Interviewer: We start from two sequences. The target is an IPExxxVDY family protein from Cloacibacterium: MLKNKKIFLDLEDDEPMDIGLLRLAKKLPDHEIFFEINKINPFQFVRTDDLKIKQFCFTKFEGYHKETKNCYSIVSNKSAPLRKKTDNELFAQTEEIKFLMPKNKDVDYIIYAKDSFKDFSLILLPENIMFQIQDFSLQPNSELYKLINYYE
The binder is an 84-residue, mostly helical minibinder, and this is the starting design: SEEDEEDNEGLTEEEKEHRRRARKKFREFLDDDLGPAQTEETRQAAINWIVQYINLMRATGASKLLTERVEADLKAMYAERFGQ

Predicted starting complex, target first:
Amino acid sequence: MLKNKKIFLDLEDDEPMDIGLLRLAKKLPDHEIFFEINKINPFQFVRTDDLKIKQFCFTKFEGYHKETKNCYSIVSNKSAPLRKKTDNELFAQTEEIKFLMPKNKDVDYIIYAKDSFKDFSLILLPENIMFQIQDFSLQPNSELYKLINYYE
Amino acid sequence: SEEDEEDNEGLTEEEKEHRRRARKKFREFLDDDLGPAQTEETRQAAINWIVQYINLMRATGASKLLTERVEADLKAMYAERFGQ
């Protein structure tokens, strides 16, 4: 539920926001991926509070580029699985997963900047682990846009 | 090798594989990136490597047991390499 901190007064006039889409070439756990990212960058991504939608949690890392003052967030596109049990299930358990971008389920992480200036070229990525960041224009009516702008 | 003699009690199969990868990665760092020199710079680089790796494990929710086993492994490898 919303916590009242600061409410943007001009929501109907919002512009699309540029984000980055990140795809892995290898399946590795988060600590190995971010260790490799942090090894080649002049700044460190660290785990912060998860993004949450209802009971679904999405891991989030934040990095601050001190010289440019850019604050980057990298968040998993795929939630941690939740075990879901239906009334009609006698022996089967299903896992429920939510995606931040359900039309782009091949995306592993989403990168965004909290300030208005975006420059994802400042983030060096290990080429043996992941592909180049894909620029993507996120529309104001999307659930992800609202999540980033109202809860972050 | 020393990997076959490690105490894996209580670790899942996925955690055992992660533990092996951590040791392999640090061994490669010591052998390939640092090389044989035993200077203050190489000792500090090895220490920093361990600290950064373990901090990320803790931050990403790796189990306490896995984290303790990996930390112990890496510290033992440091001690063997630098005589500490």
How does it sit?

Designer: Its first two helices lie against a patch of the target built from residues 28 to 39, with Gln44, Arg47 and Phe61 alongside. From the binder's helix 1, His18 rests on the target's Pro29, Arg21 forms a salt bridge with Glu32, and Lys25 touches Phe35 while pairing with Glu36. From helix 2, Trp49, Gln52, Tyr53 and Leu56 gather around the target's Phe35. Leu56 also reaches His31 and Phe34, Tyr53 and Met57 touch His31, and Thr60 meets Asp30, His31 and Phe61. The backbone of Ala59 hydrogen-bonds to Arg47. All of this is computed: the structures are models, and the binding outcomes are estimates from predicted interface scores, not measurements.

Interviewer: The first candidate carries four swaps on helix 2: glutamate in place of Gln52, phenylalanine in place of Tyr53, lysine in place of Leu56 and glutamine in place of Thr60. What happens?

Designer: Predicted binding is much weaker, so the parent sequence stays as it was. Before the swaps, these four residues cover Phe35, His31, Phe34, Asp30 and Phe61 on the target. Afterwards the model can't place any of them reliably. Putting a charged lysine where Leu56 met two phenylalanines may hurt, but four swaps together can't be told apart.

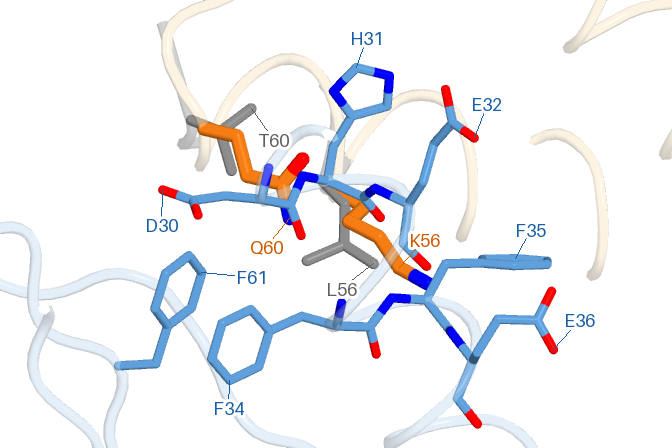
Lysine in place of Leu56 and glutamine in place of Thr60, laid onto the earlier pose near the target's His31, Phe34, Phe35 and Phe61, with old side chains gray, new ones orange and target residues blue. Throughout, dashed lines are the polar contacts of just the one model drawn; the discussion ignores those that don't recur across predictions.

Interviewer: Now a single swap at one of those positions: glutamine in place of Leu56.

Designer: This one swap is predicted to weaken binding greatly, and it is not kept. Leu56 touches the target's His31, Phe34 and Phe35; with glutamine there, no dependable placement emerges. A likely reason is polarity, since glutamine is a poorer partner than leucine for two phenylalanine rings.

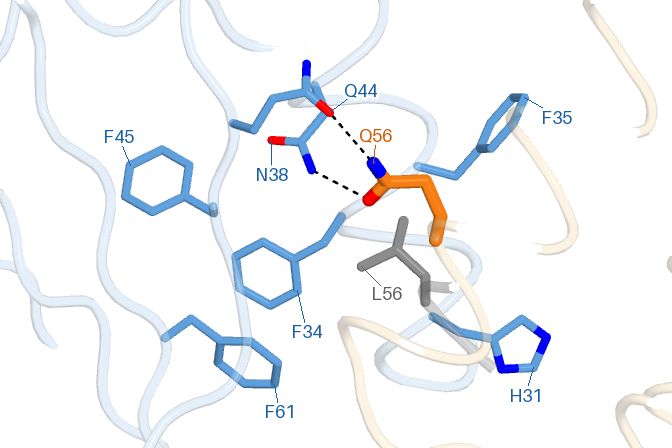
Glutamine in place of Leu56, near the target's His31, Phe34 and Phe35.

Interviewer: Next, further up helix 2, phenylalanine in place of Trp49.

Designer: Predicted binding is essentially unchanged, and the parent sequence keeps its tryptophan. Trp49 lies against the target's Phe35, and so does the new phenylalanine. Both are aromatic, which may be why one can stand in for the other here.

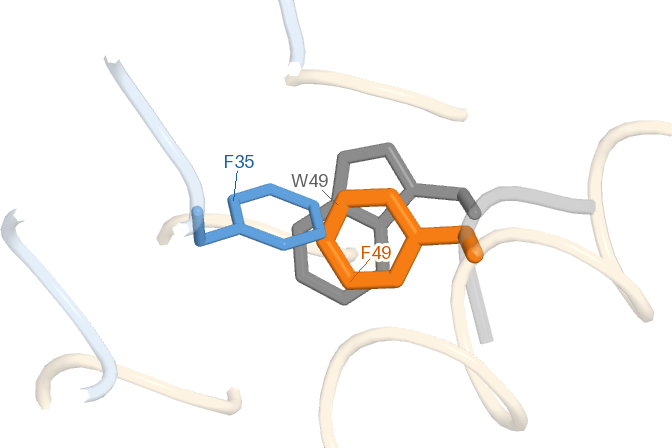
Phenylalanine in place of Trp49, beside the target's Phe35.

Interviewer: Over to helix 1, with leucine in place of Lys25. That removes a charge.

Designer: Predicted affinity increases, and leucine 25 joins the parent sequence. The contacts don't explain it: Lys25 touches Phe35 and forms a salt bridge with the target's Glu36, whereas the leucine makes only slight contact with Glu32 and Glu36. All one can say is that the salt bridge doesn't seem essential.

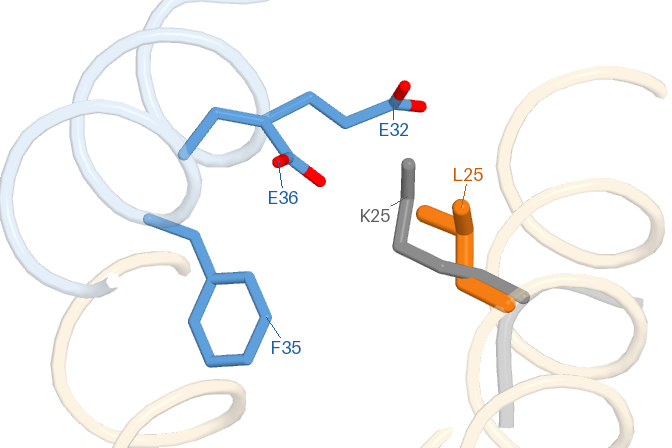
Leucine in place of Lys25, near the target's Glu32, Phe35 and Glu36.

Interviewer: One turn earlier on the same helix, asparagine in place of Arg21.

Designer: Binding is predicted to be weaker, so Arg21 stays. The arginine lies along the target's Glu32 and forms a salt bridge with it. Asparagine is shorter and uncharged, and only grazes Glu32. The lost charge pairing probably accounts for part of the drop.

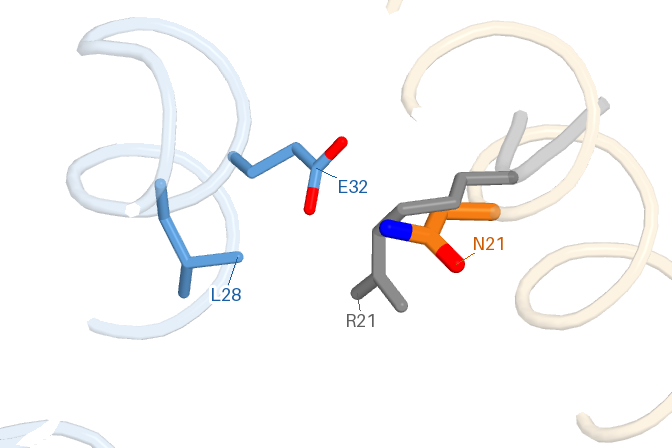
Asparagine in place of Arg21, near the target's Leu28 and Glu32.

Interviewer: And a longer neutral side chain at the same place, glutamine in place of Arg21?

Designer: This swap is predicted to diminish binding severely, more than asparagine does, and the parent sequence holds. The salt bridge to the target's Glu32 has no replacement, and the glutamine has no reliable modelled position. Missing charge again seems a fair part of the reason, though it doesn't say why glutamine fares worse than asparagine.

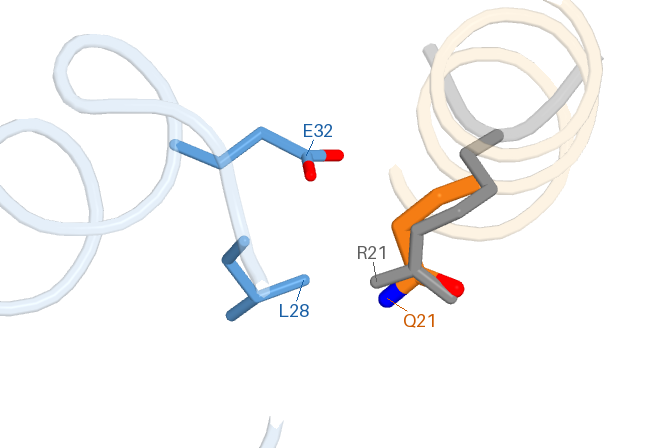
Glutamine in place of Arg21, near the target's Leu28 and Glu32.

Interviewer: Phenylalanine in place of Trp49 comes up again, this time with leucine already at 25.

Designer: Predicted binding is reduced this time, and Trp49 remains. Phenylalanine still meets the target's Phe35. Arg21 even picks up contact with Leu28, and Leu25 with Phe35, so the contacts don't account for the loss. The same swap made no difference before Leu25 arrived, which suggests its effect depends on the surrounding sequence.

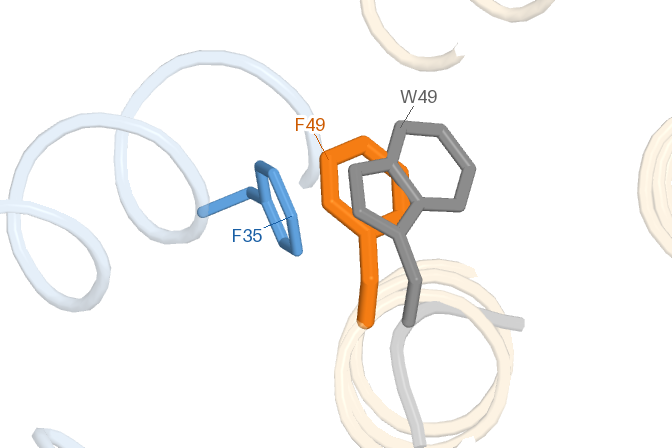
Phenylalanine in place of Trp49, beside the target's Phe35, in the parent sequence that carries Leu25.

Interviewer: Back near the start of helix 1, glutamine in place of His18.

Designer: Predicted binding is far stronger, and glutamine 18 is carried forward. Yet the listed contact is the same before and after: histidine and glutamine both rest on the target's Pro29. The contacts give no reason for so large a gain.

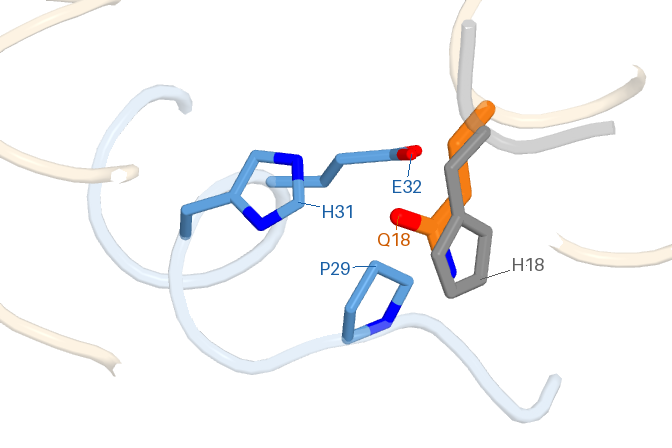
Glutamine in place of His18, near the target's Pro29, His31 and Glu32.

Interviewer: On helix 2, glutamate in place of Met57.

Designer: That swap costs a great deal of predicted affinity, and methionine stays. Met57 sits against the target's His31, and the glutamate keeps that contact. Touching the same residue is evidently not enough; trading a nonpolar side chain for a charged one is a plausible cause.

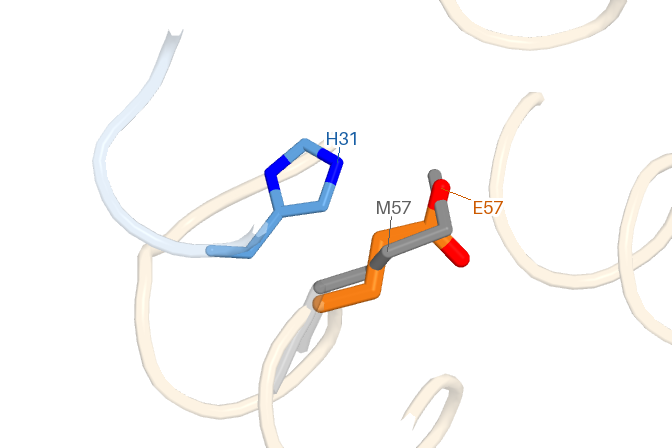
Glutamate in place of Met57, beside the target's His31.

Interviewer: Gln52 has only been changed in a group so far. Here is phenylalanine in place of Gln52, alone.

Designer: Predicted affinity decreases sharply, and Gln52 is retained. In this parent sequence the glutamine has only light contact with the target's Phe35 and Gln44. The phenylalanine has no trustworthy placement. Its bulky ring may simply not suit the space, even with an aromatic neighbour on the target.

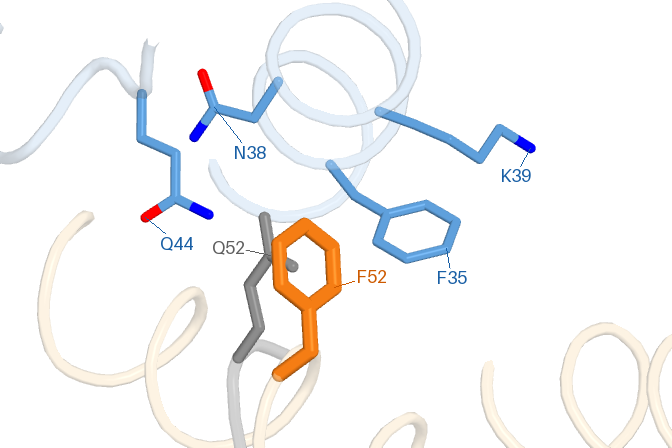
Phenylalanine in place of Gln52, near the target's Phe35, Asn38, Lys39 and Gln44.

Interviewer: A candidate with four swaps: tyrosine in place of Arg21, glutamate in place of Tyr53, glycine in place of Ala59 and methionine in place of Ala62.

Designer: Taken together, they are predicted to weaken binding heavily, and none is adopted. Beforehand, Arg21 pairs with the target's Glu32, Tyr53 touches His31 and Phe35, Ala59 hydrogen-bonds to Arg47 through its backbone, and Ala62, in a loop, has slight contact with His31. Afterwards none of the four is placed with confidence. Losing arginine's charge probably contributes, but the shares can't be separated.

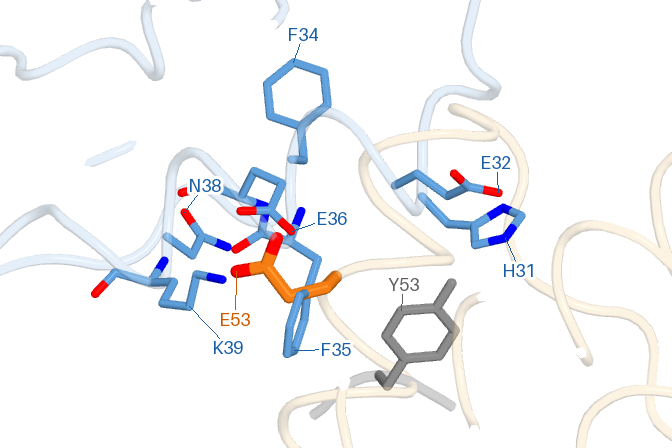
Glutamate in place of Tyr53, laid onto the earlier pose near the target's His31, Phe34 and Phe35.

Interviewer: Leu56 returns with a gentler change, methionine in its place.

Designer: There is no real change in predicted binding, and leucine remains in the parent sequence. Methionine keeps the contacts with the target's His31 and Phe34 but not the one with Phe35. Like leucine it is nonpolar, which probably explains why it is tolerated where glutamine was not.

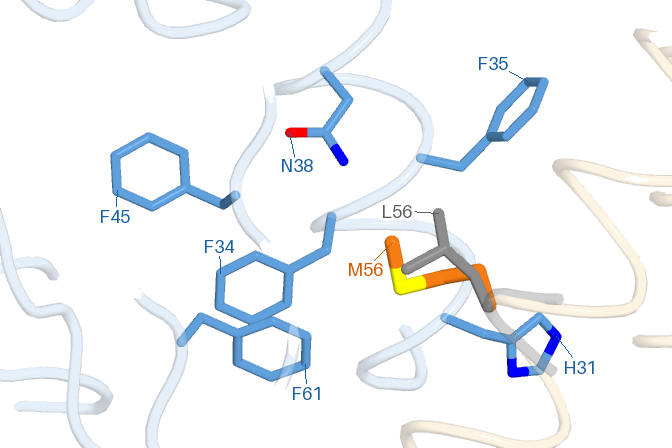
Methionine in place of Leu56, near the target's His31, Phe34 and Phe35.

Interviewer: What about keeping the charge at 21, with lysine in place of Arg21?

Designer: Predicted binding is much reduced even so, and arginine keeps its place. Lysine still forms a salt bridge with the target's Glu32, just as arginine does. Positive charge alone therefore doesn't appear to be enough, and the contacts don't show what else arginine supplies.

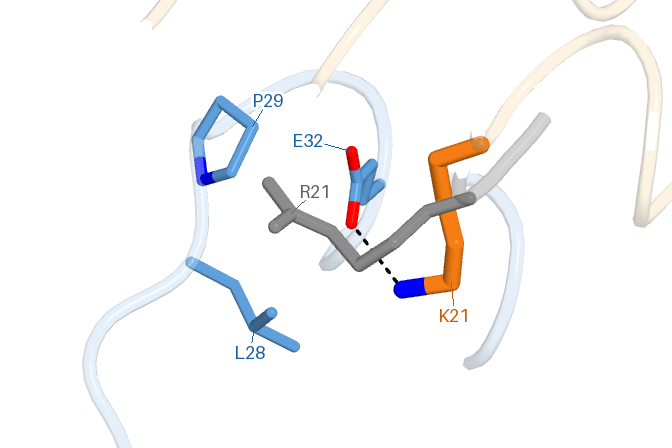
Lysine in place of Arg21, near the target's Leu28, Pro29 and Glu32.

Interviewer: Another group of four: arginine in place of Lys16, glutamine in place of Glu17, lysine in place of Leu25 and asparagine in place of Thr60.

Designer: As a set, these are predicted to weaken binding, and the parent sequence is untouched. Residues 16 and 17 have no steady contact with the target either way. Lysine 25 restores the salt bridge to Glu36, and asparagine 60 still touches Asp30, His31 and Phe61. So the contacts look intact or better, and they don't explain the loss. The return of lysine fits the earlier gain from leucine, without proving it responsible.

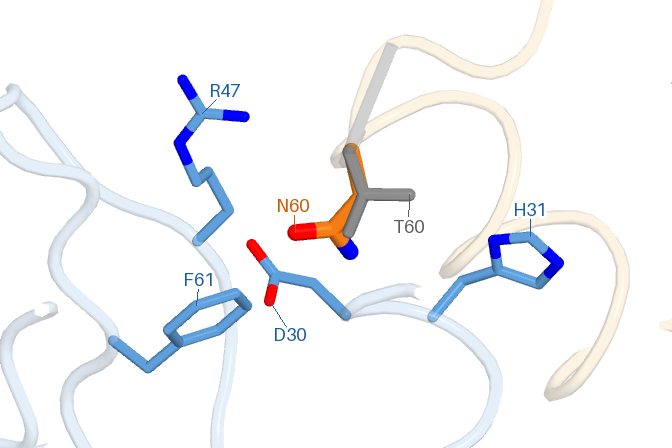
Asparagine in place of Thr60, near the target's Asp30, His31, Arg47 and Phe61.

Interviewer: Four more, mostly away from the interface: aspartate in place of Ala37, phenylalanine in place of Trp49, aspartate in place of Glu68 and phenylalanine in place of Leu74.

Designer: Predicted binding is improved, and all four enter the parent sequence. Only residue 49 touches the target, and it meets Phe35 before and after. Leu25 also gains contact with Phe35. Residue 37, in a loop, and residues 68 and 74, on helix 3, have no steady target contact. The gain belongs to the set, since phenylalanine 49 alone brought none in two earlier candidates.

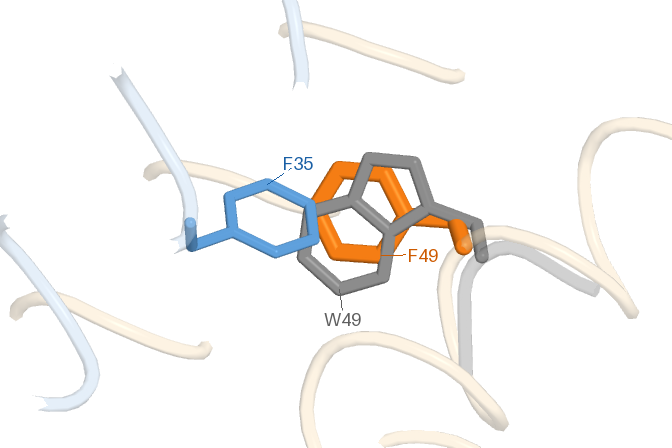
Phenylalanine in place of Trp49, beside the target's Phe35, from the candidate with four swaps.

Interviewer: From that new parent sequence: valine in place of Arg21, tryptophan in place of Phe49, asparagine in place of Tyr53 and phenylalanine in place of Leu56.

Designer: The combination is predicted to diminish binding drastically, so all four are dropped. Arg21's salt bridge with the target's Glu32 goes, and so do the settled contacts of residues 49, 53 and 56 with His31, Phe34 and Phe35. None of the new side chains has a dependable position. Valine's lack of charge is a likely contributor, but no single swap can be blamed.

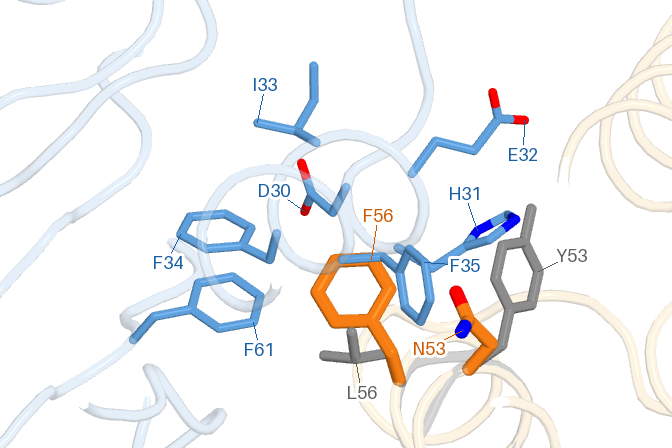
Phenylalanine in place of Leu56 and asparagine in place of Tyr53, laid onto the earlier pose near the target's His31, Phe34 and Phe35.

Interviewer: Another foursome: glutamate in place of Gln18, leucine in place of Phe49, valine in place of Met57 and isoleucine in place of Ala59.

Designer: Predicted binding falls a long way, and the parent sequence stands. Gln18 on Pro29, Phe49 on Phe35, Met57 on His31 and Ala59's backbone bond to Arg47 all give way to uncertain placements. Leucine 49 is not aromatic and isoleucine 59 is bulkier than alanine; either could matter, but the group hides which.

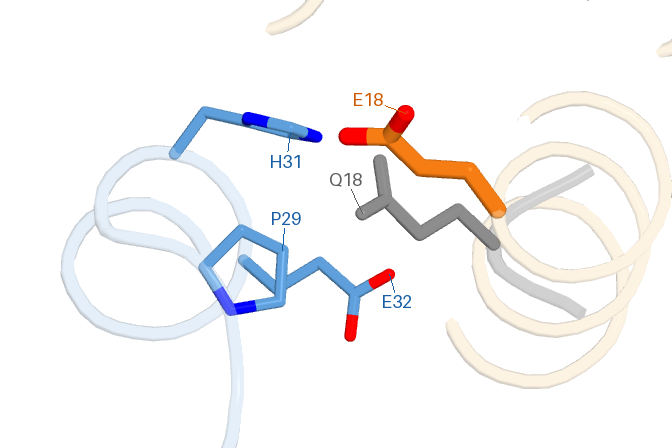
Glutamate in place of Gln18, near the target's Pro29, His31 and Glu32.

Interviewer: Finally, glutamine in place of Thr60, on its own.

Designer: Predicted affinity drops steeply, and threonine stays. Thr60 touches the target's Asp30, His31 and Phe61. Glutamine keeps the first two, adds Pro29 and hydrogen-bonds to both the side chain and the backbone of His31, but loses Phe61. More hydrogen bonds don't bring a better prediction here; the longer side chain may fit this spot poorly.

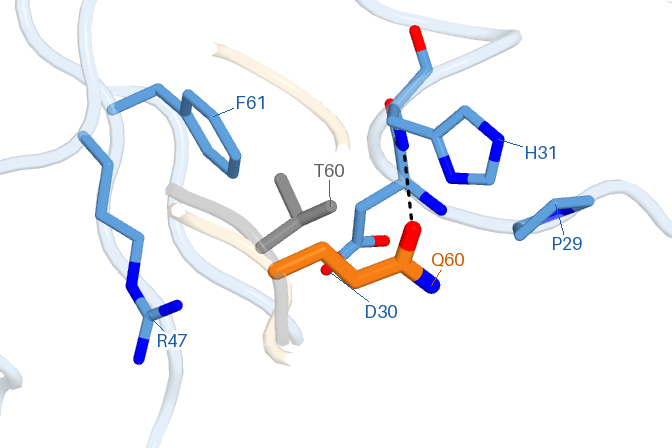
Glutamine in place of Thr60, near the target's Pro29, Asp30, His31 and Phe61.

Interviewer: Which sequence is the overall best?

Designer: It is the parent sequence formed when the swaps at 37, 49, 68 and 74 came in, on top of leucine 25 and glutamine 18. Its predicted binding is far stronger than the starting design's, and its modelled interface is confident: SEEDEEDNEGLTEEEKEQRRRARKLFREFLDDDLGPDQTEETRQAAINFIVQYINLMRATGASKLLTDRVEADFKAMYAERFGQ

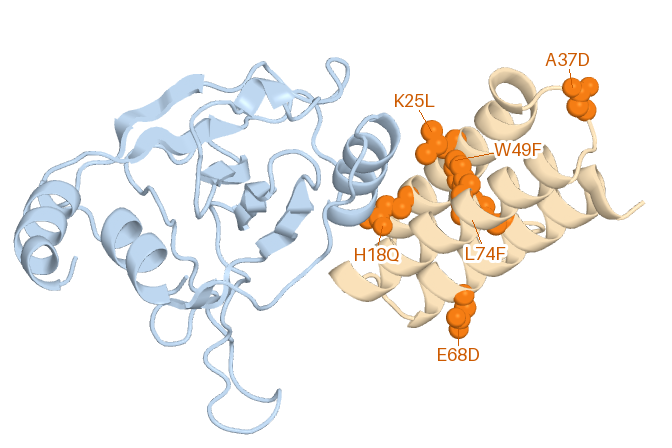
The whole final complex, with the target pale blue, the binder pale orange and the side chains that differ from the start shown as orange spheres.

Interviewer: So what does this target want from a binder?

Designer: The predictions favor a nonpolar centre on helix 2, facing the target's His31, Phe34 and Phe35. Position 56 wants leucine or methionine, not glutamine. Position 57 favors methionine over glutamate. Position 49 does well with an aromatic, though whether tryptophan or phenylalanine is better depends on the rest of the sequence. Keep Gln52 rather than phenylalanine, and Thr60 rather than the longer glutamine. Tyr53 and Ala59 were changed only in groups that failed in prediction, so keeping them is the cautious choice.

On helix 1, position 21 wants arginine specifically, opposite Glu32: lysine, asparagine and glutamine all lose predicted affinity. Leucine suits 25 and glutamine suits 18, though the contacts explain neither. The swaps at 37, 68 and 74 helped only as part of a set, so their separate value is unknown. Above all, avoid judging a swap by its contacts alone: glutamate 57, lysine 21 and glutamine 60 all keep or add contacts, and all are predicted to bind much more weakly.